Student: A phenylalanine on a beta strand marks the site on our target, the general stress protein FMN-binding split barrel domain-containing protein from Bacillota.

The target sequence is: MEQQTKEAIIKLIENSRDAIACSIDSDGFPNAKNMFKIKHEGLKTFWFSTNTSAIRTSQWMHNSKSCIYFLDAEDFHGLMLTGHMKVFLDDETKQNFWKEGDEQYYPLGPTDPDYCMLCFTAEKGNYYHGLQKHLFSVEELQDYNRHAL

The starting minibinder, 68 residues long, is: MLSPEEEQEAEERSPEYQSAVRKEAMERRVEEHRAKGGNIGAPPSELSPADAKLREALLFFIFNGADD

Here is the predicted structure of the unmutated complex.
Amino acid sequence: MEQQTKEAIIKLIENSRDAIACSIDSDGFPNAKNMFKIKHEGLKTFWFSTNTSAIRTSQWMHNSKSCIYFLDAEDFHGLMLTGHMKVFLDDETKQNFWKEGDEQYYPLGPTDPDYCMLCFTAEKGNYYHGLQKHLFSVEELQDYNRHAL
Amino acid sequence: MLSPEEEQEAEERSPEYQSAVRKEAMERRVEEHRAKGGNIGAPPSELSPADAKLREALLFFIFNGADD
């Protein structure tokens, strides 16, 4: 993969506030919903928060297979990352990501039982820009990405 | 056996109760903002800082919150 393409992928992620996140329901159908991204680390790790009671949280607890999608139609590019979504219910993780103002979403604070963290770990990607498509393994691209910290 | 106070405290910690509390609080906040002349539906170039802040909070609530 060309260095220019790799930089475009990272820039798309960095400029994106949200991603469409997918889960698998009990009938085996894909479900999808937009979510604001809390934090990411390169192309590998993406953090979100949600309600513990949400249907998608239960779906990921039963089947962690997931994908996330980033779209920028104005620049004619998009990125699908496939991997796994893990649900974190522990107070340590929840406290680590807690920010002032989050009480408007989770009124009982960092230990609110309806507050949980989600961590998507990416394994493979499909990036397109215009009419060109690039399939890649996230592990192979990470060796190339060690300077993108 | 739980006392009436202990049963109320347990219910108030439930996801269902907290979901209703969050929804009511956000609805009240949006309505109060509108009553003061706010417009979170305005085009991006016309959003006041207060409109933009509430719009972002509402979008987070919708996107990251439970919708069931």

How do they fit together?

Tutor: The structures and binding changes alike come from a prediction model's view of each variant, not from measurement. That phenylalanine is target F36, and L59, F60, F63 and N64 of the binder's third helix gather around it. The binder's tail runs past target K33, N51 and I55, while its second helix meets target Q104, Y105, L108 and D114. The best design so far is our baseline, and each trial makes replacements in it.

Student: Suppose G41D, E46N, F60R and G65R are introduced into the binder. What happens to its binding?

Tutor: It likely weakens. In the baseline, binder F60 rests against target F36, I38 and Y105, the G65 backbone hydrogen-bonds to target K33, and loop residues G41 and E46 make no lasting contact. The variant cannot be placed reliably. Arginine may suit that hydrophobic patch poorly, but no replacement is isolated.

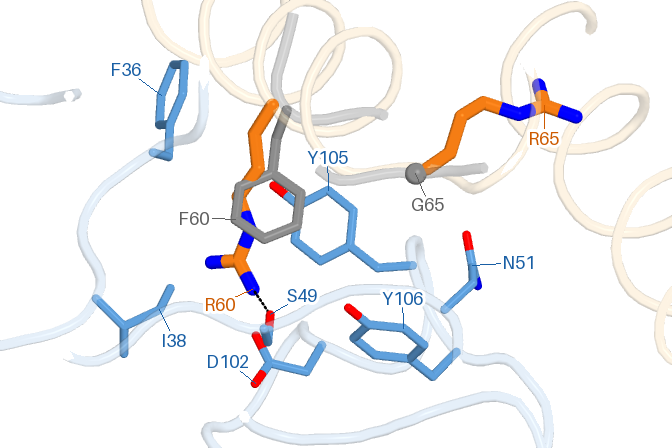
Binder F60R and G65R near target F36, I38 and Y105, with old side chains gray, new ones orange and target residues blue. Each close-up shows one of several predicted models, with close polar atoms joined by dashes; the discussion ignores those that don't recur across predictions.

Student: How does F63L change the binder's engagement with the target?

Tutor: It is predicted to weaken engagement. Binder F63 lies against target N34 and F36, with a backbone hydrogen bond to target R56. The leucine variant's position is uncertain. Since leucine is also hydrophobic, I infer that a broad aromatic ring fits this strand surface better than a smaller, branched side chain.

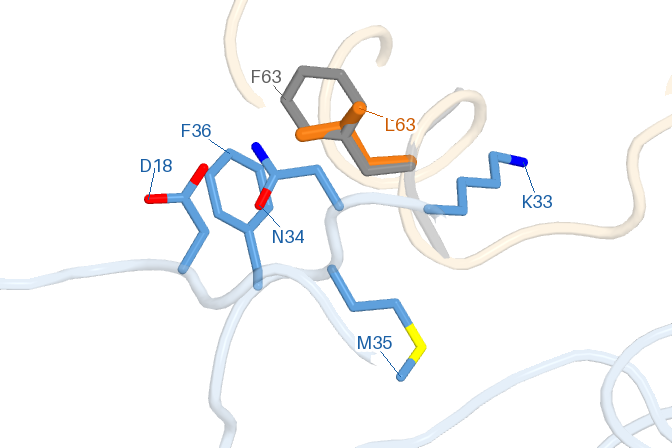
Binder F63L beside target K33, N34 and F36.

Student: I'm curious whether Q18M, F60D, I62L and F63V leave the target bound more firmly than the baseline does.

Tutor: No, far less firmly in the prediction. Binder Q18, on helix 2, normally touches target L108, and the I62 backbone bonds to target K33. No dependable arrangement emerges. Removing both rings beside target F36, and putting a charge in place of one, is a plausible cause.

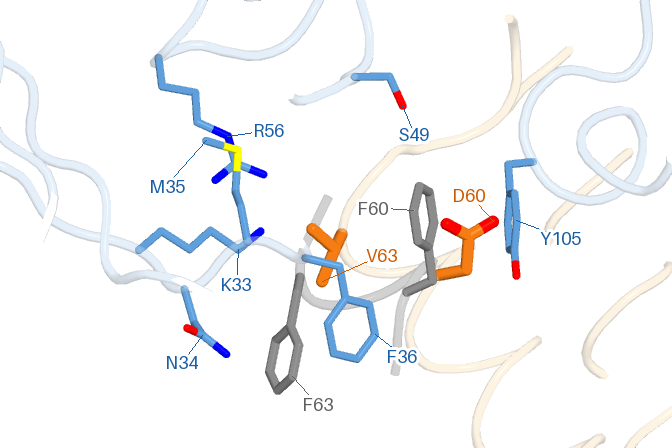
Binder F60D and F63V, laid onto the earlier design's pose, near target F36 and Y105.

Student: What happens to binding with P15R, L59I, F61I and D68L?

Tutor: It probably weakens. Beforehand, binder L59 meets target F36 and D68 meets target I55, while P15 only grazes target S53 and D114, and F61 grazes target Y105. The new contacts are unresolved. Isoleucine branches close to the backbone and may strain helix 3, though any of these replacements could contribute.

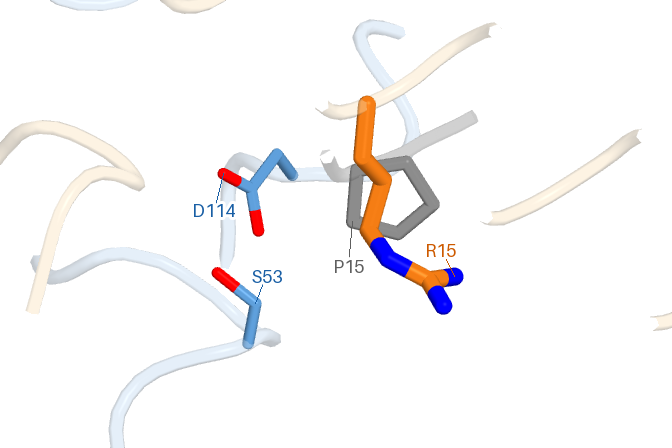
Binder P15R, laid onto the earlier design's pose, beside target S53 and D114.

Student: How do F60R, F61Y, F63L and D68G affect engagement?

Tutor: They are expected to weaken it. The binder again gives up both phenylalanines that touch target F36, along with the side chain against target I55, and it finds no convincing placement. F63L is unfavorable alone, so it may account for some of this.

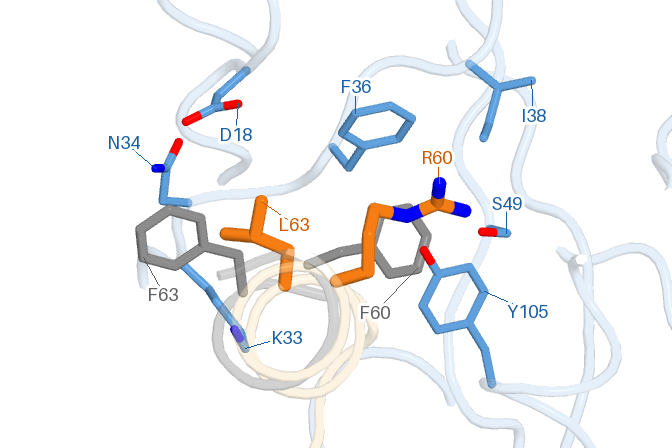
Binder F60R and F63L near target N34, F36, I38 and Y105.

Student: Does I62P leave the target held more firmly?

Tutor: No, the predicted hold is much weaker. Binder I62 bonds to target K33 through its backbone, and the variant has no trustworthy pose. Proline lacks an amide hydrogen and restricts the backbone, so it may distort the end of helix 3, just before binder F63 and N64.

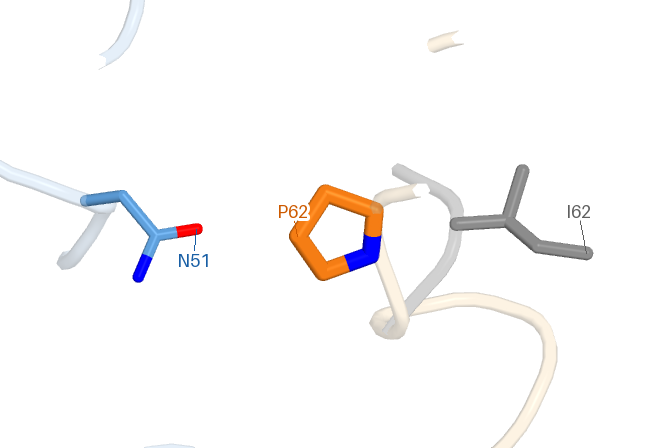
Binder I62P, laid onto the earlier design's pose, with target N51.

Student: Suppose the binder takes E56P, L59D, F63Q and D67T. What follows?

Tutor: Binding likely weakens a great deal. In the baseline, binder E56 and D67 form salt bridges with target R17 and K33 respectively, while L59 and F63 cover target F36. The new contacts cannot be read, but lost charges, a lost ring and a proline in the helix could all matter.

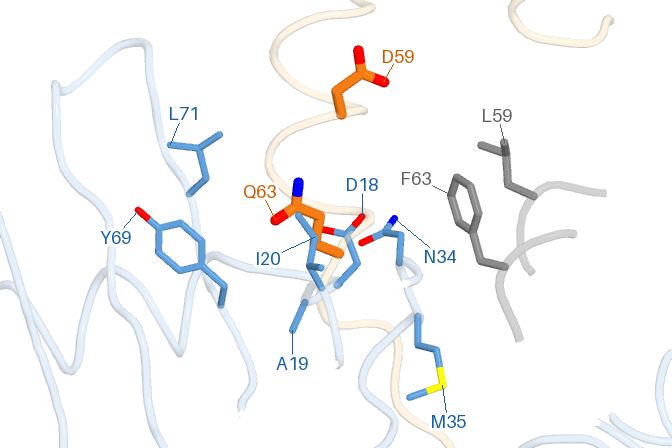
Binder F63Q and L59D, laid onto the earlier design's pose, near target D18, N34 and M35.

Student: How do H33L, F61Y, G65M and A66M change engagement?

Tutor: They leave predicted engagement about the same. Binder M65 reaches target Y105 and Y106, and positions 65 and 66 trade backbone partners, now bonding to target N51 and K33 respectively. Binder D68 gains a salt bridge to target R56 as D67 loses its bridge to target K33. Neither binder L33 nor Y61 makes steady contact. Gains and losses may cancel, and the baseline stays.

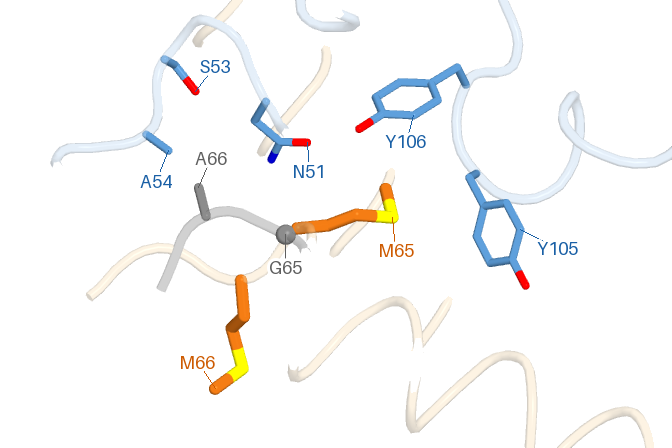
Binder G65M and A66M near target N51, Y105 and Y106.

Student: I wonder whether Q18V, E56H, L59N and G65N give a firmer hold.

Tutor: No, it is modelled as about equally firm. Binder N65 hydrogen-bonds to target Y106, and V18 adds contact with target P113 and D114. However, binder H56 touches target R17 without the old salt bridge, and A66 lets go of target N51 and A54. Binder N59 still meets target F36, so leucine seems dispensable there. The starting design remains the baseline.

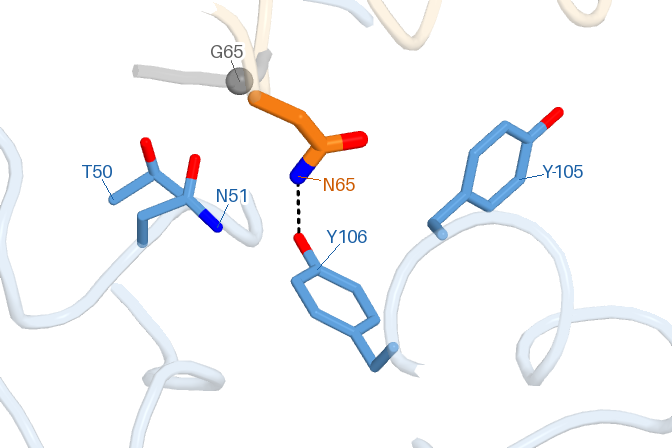
Binder G65N beside target N51, Y105 and Y106.

Student: Suppose F60P, F63Y, G65M and D68Y go in. What happens to binding?

Tutor: It likely improves greatly, and this becomes the baseline. Binder P60 keeps contact with target F36 and Y105, though not I38. Y63 keeps a ring against target F36, and its backbone bonds to target K33. M65 gives up glycine's bond to target K33 and lies against target Y105 and Y106, whose rings suit a flexible, sulfur-containing side chain. Y68 leaves target I55 and only skims K33 and R56. Binder P15 and Q18 also settle against target P113. The credit belongs to the set, especially as G65M also appears in a neutral trial.

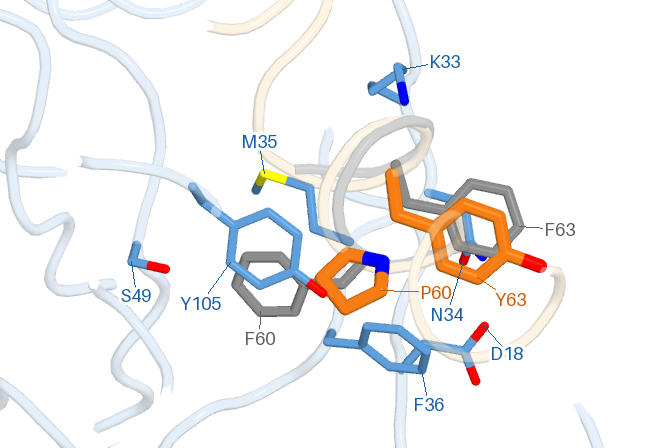
Binder F63Y and F60P near target K33, F36 and Y105.

Student: How does H33L alone change engagement?

Tutor: It sharply weakens predicted engagement. Binder H33, on helix 2, has no regular target partner, and the variant cannot be positioned with confidence, so contacts do not explain this. The same replacement is part of an earlier neutral set, which suggests that its effect depends on the surrounding sequence.

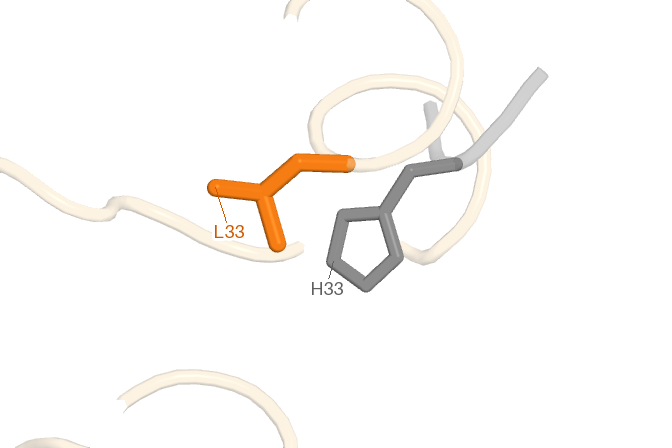
Binder H33L, with no target residue close enough to be drawn.

Student: Is the target bound more firmly with A66S?

Tutor: Yes, more firmly by prediction, and S66 is carried forward. This tail position keeps its backbone hydrogen bond to target R56 and adds one to target N51. Binder N64 also gains a backbone bond with target N51, and Y63 meets target N34. Since the new bonds use the backbone, serine may help by favoring a suitable loop shape.

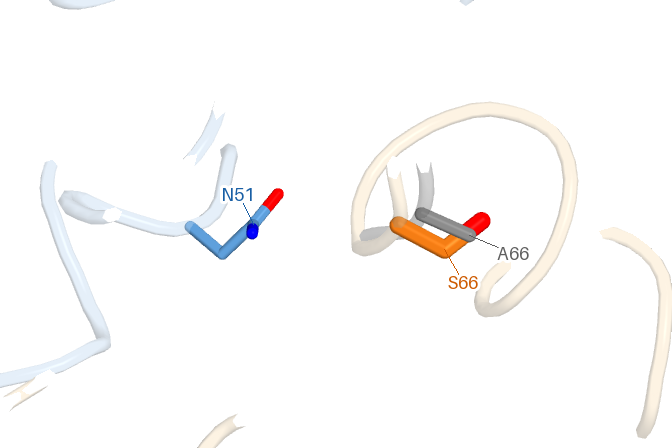
Binder A66S beside target N51.

Student: What happens to binding if E24A, R28Q, E31A and L54E are introduced?

Tutor: It likely improves, and all four join the baseline. The first three sit on helix 2 and the last on helix 3, and none steadily touches the target before or after. Binder N64 even loses a backbone bond to target R56, so the contacts leave the gain unexplained.

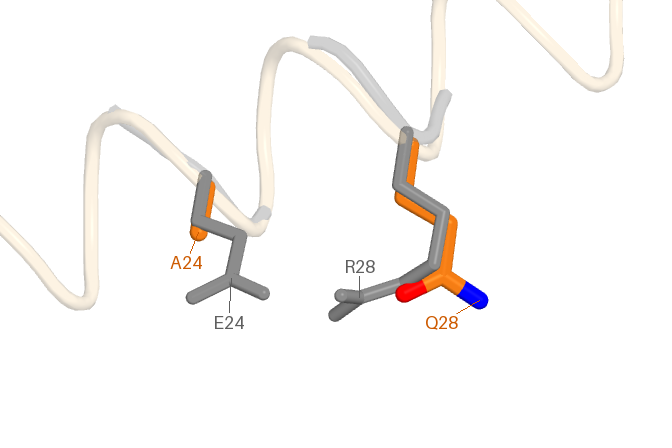
Binder E24A and R28Q, with no target residue close enough to be drawn.

Student: What does E9A do to engagement?

Tutor: It leaves computed engagement essentially unchanged and is not kept. Neither glutamate nor alanine at this helix 1 position makes lasting contact with the target.

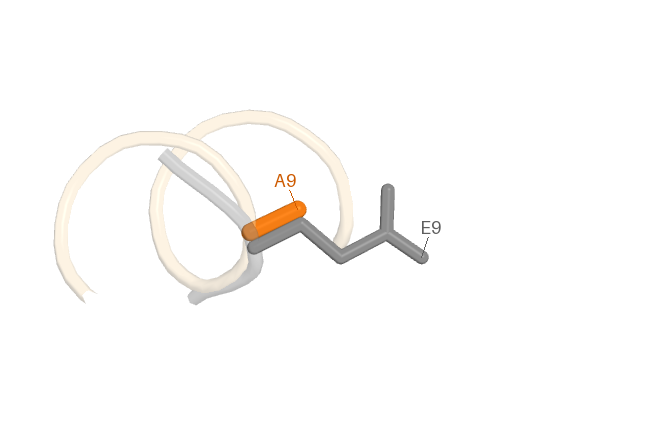
Binder E9A, with no target residue close enough to be drawn.

Student: I'm curious whether S19K, E27R, R34L and Y63F hold the target more firmly.

Tutor: No, far less firmly, the model predicts. Binder Y63 lies against target N34 and F36, S19 brushes target N51, S53 and D114, and E27 and R34 have no steady partners. The variant's placement is unclear. Losing the tyrosine hydroxyl might matter, but so might crowding at position 19 or the altered charges on helix 2.

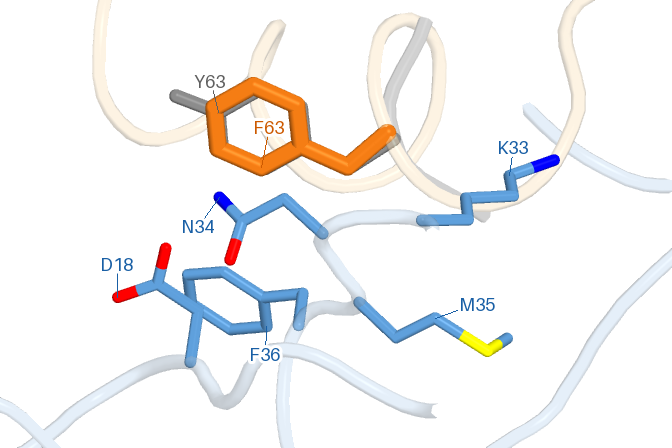
Binder Y63F near target D18, N34 and F36.

Student: Suppose H33L goes into the present baseline. What happens?

Tutor: Binding probably weakens greatly again. Binder H33 still lacks a steady target contact, and the variant again has no reliable pose. An effect on the binder's own fold is possible, but that is conjecture.

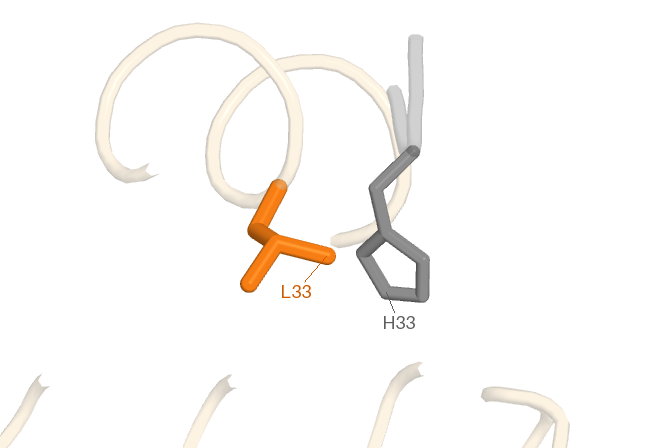
Binder H33L, laid onto the earlier design's pose, with no target residue close enough to be drawn.

Student: How do L59Q, P60K, Y63N and Y68D alter engagement?

Tutor: They are predicted to weaken it severely. Binder L59, P60 and Y63 all cover target F36 in the baseline, and the Y68 backbone bonds to target K33. No clear complex emerges. Making that whole cluster polar probably deprives target F36 of a matching hydrophobic surface.

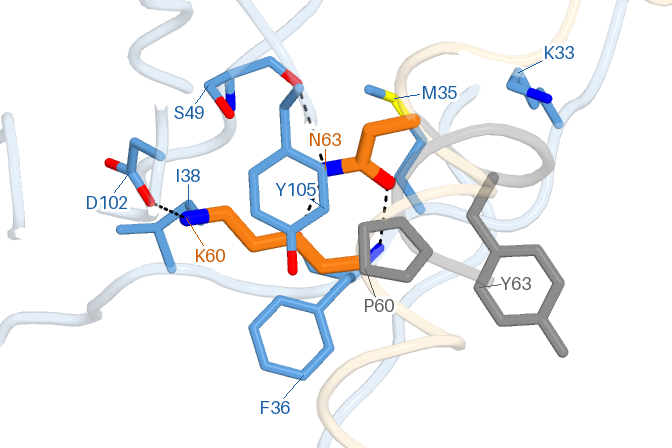
Binder Y63N and P60K near target K33, F36 and Y105.

Student: Do S19N, P60F, M65G and S66F leave the target more firmly bound?

Tutor: No, the expected hold is far weaker. Binder F60 regains target I38 and N19 merely grazes target D114, while G65 loses methionine's contact with target Y105 and Y106. The F66 backbone bonds to target K33 in place of N51 and R56, and binder I62 and N64 lose backbone bonds to target K33 and N51. Rearrangement of the tail may outweigh anything the restored ring offers.

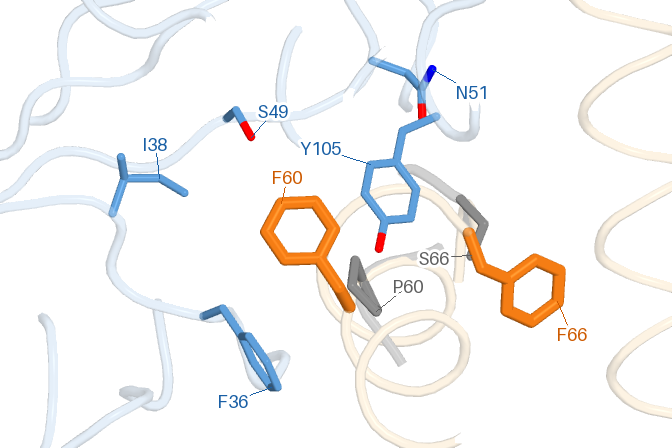
Binder P60F and S66F near target F36, I38, N51 and Y105.

Student: Which design is best overall?

Tutor: The one carrying E24A, R28Q, E31A, L54E, F60P, F63Y, G65M, A66S and D68Y. It is predicted to bind far better than the start, with a confidently modelled interface.

Its sequence is: MLSPEEEQEAEERSPEYQSAVRKAAMEQRVAEHRAKGGNIGAPPSELSPADAKEREALLPFIYNMSDY

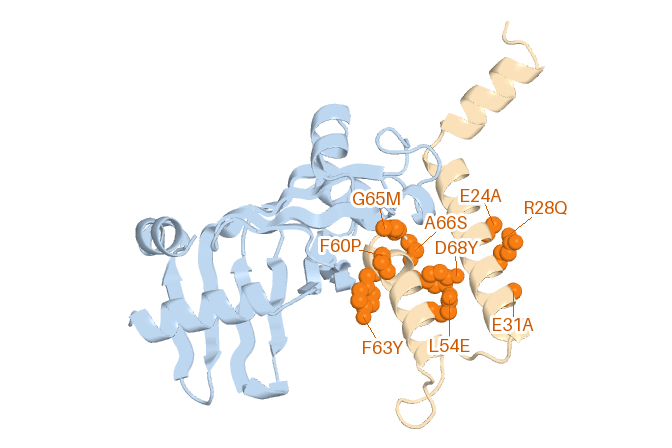
The whole final complex, with the target pale blue, the binder pale orange and side chains that differ from the start as orange spheres.

Student: So what does this target want from a binder?

Tutor: The predictions favor a largely hydrophobic cover for target F36, here binder L59, P60 and Y63, with the clearest case for an aromatic ring at 63. Methionine at 65 suits target Y105 and Y106, though its benefit is never isolated. Serine at 66 helps on its own, in a tail whose backbone bonds to target K33, N51 and R56.

Some contacts are never tested by replacement. Binder N64 hydrogen-bonds to the backbone of target F36 and S49, R22 pairs with target D114, and R29 bonds to target Q104. The best design also keeps acidic residues at 56 and 67, opposite target R17 and R56.

The predictions disfavor proline at 62, leucine at 63, sets that put a charge at 60 or make the cover of target F36 broadly polar, and, in the improved designs, leucine at binder position 33, even though that position makes no steady contact with the target.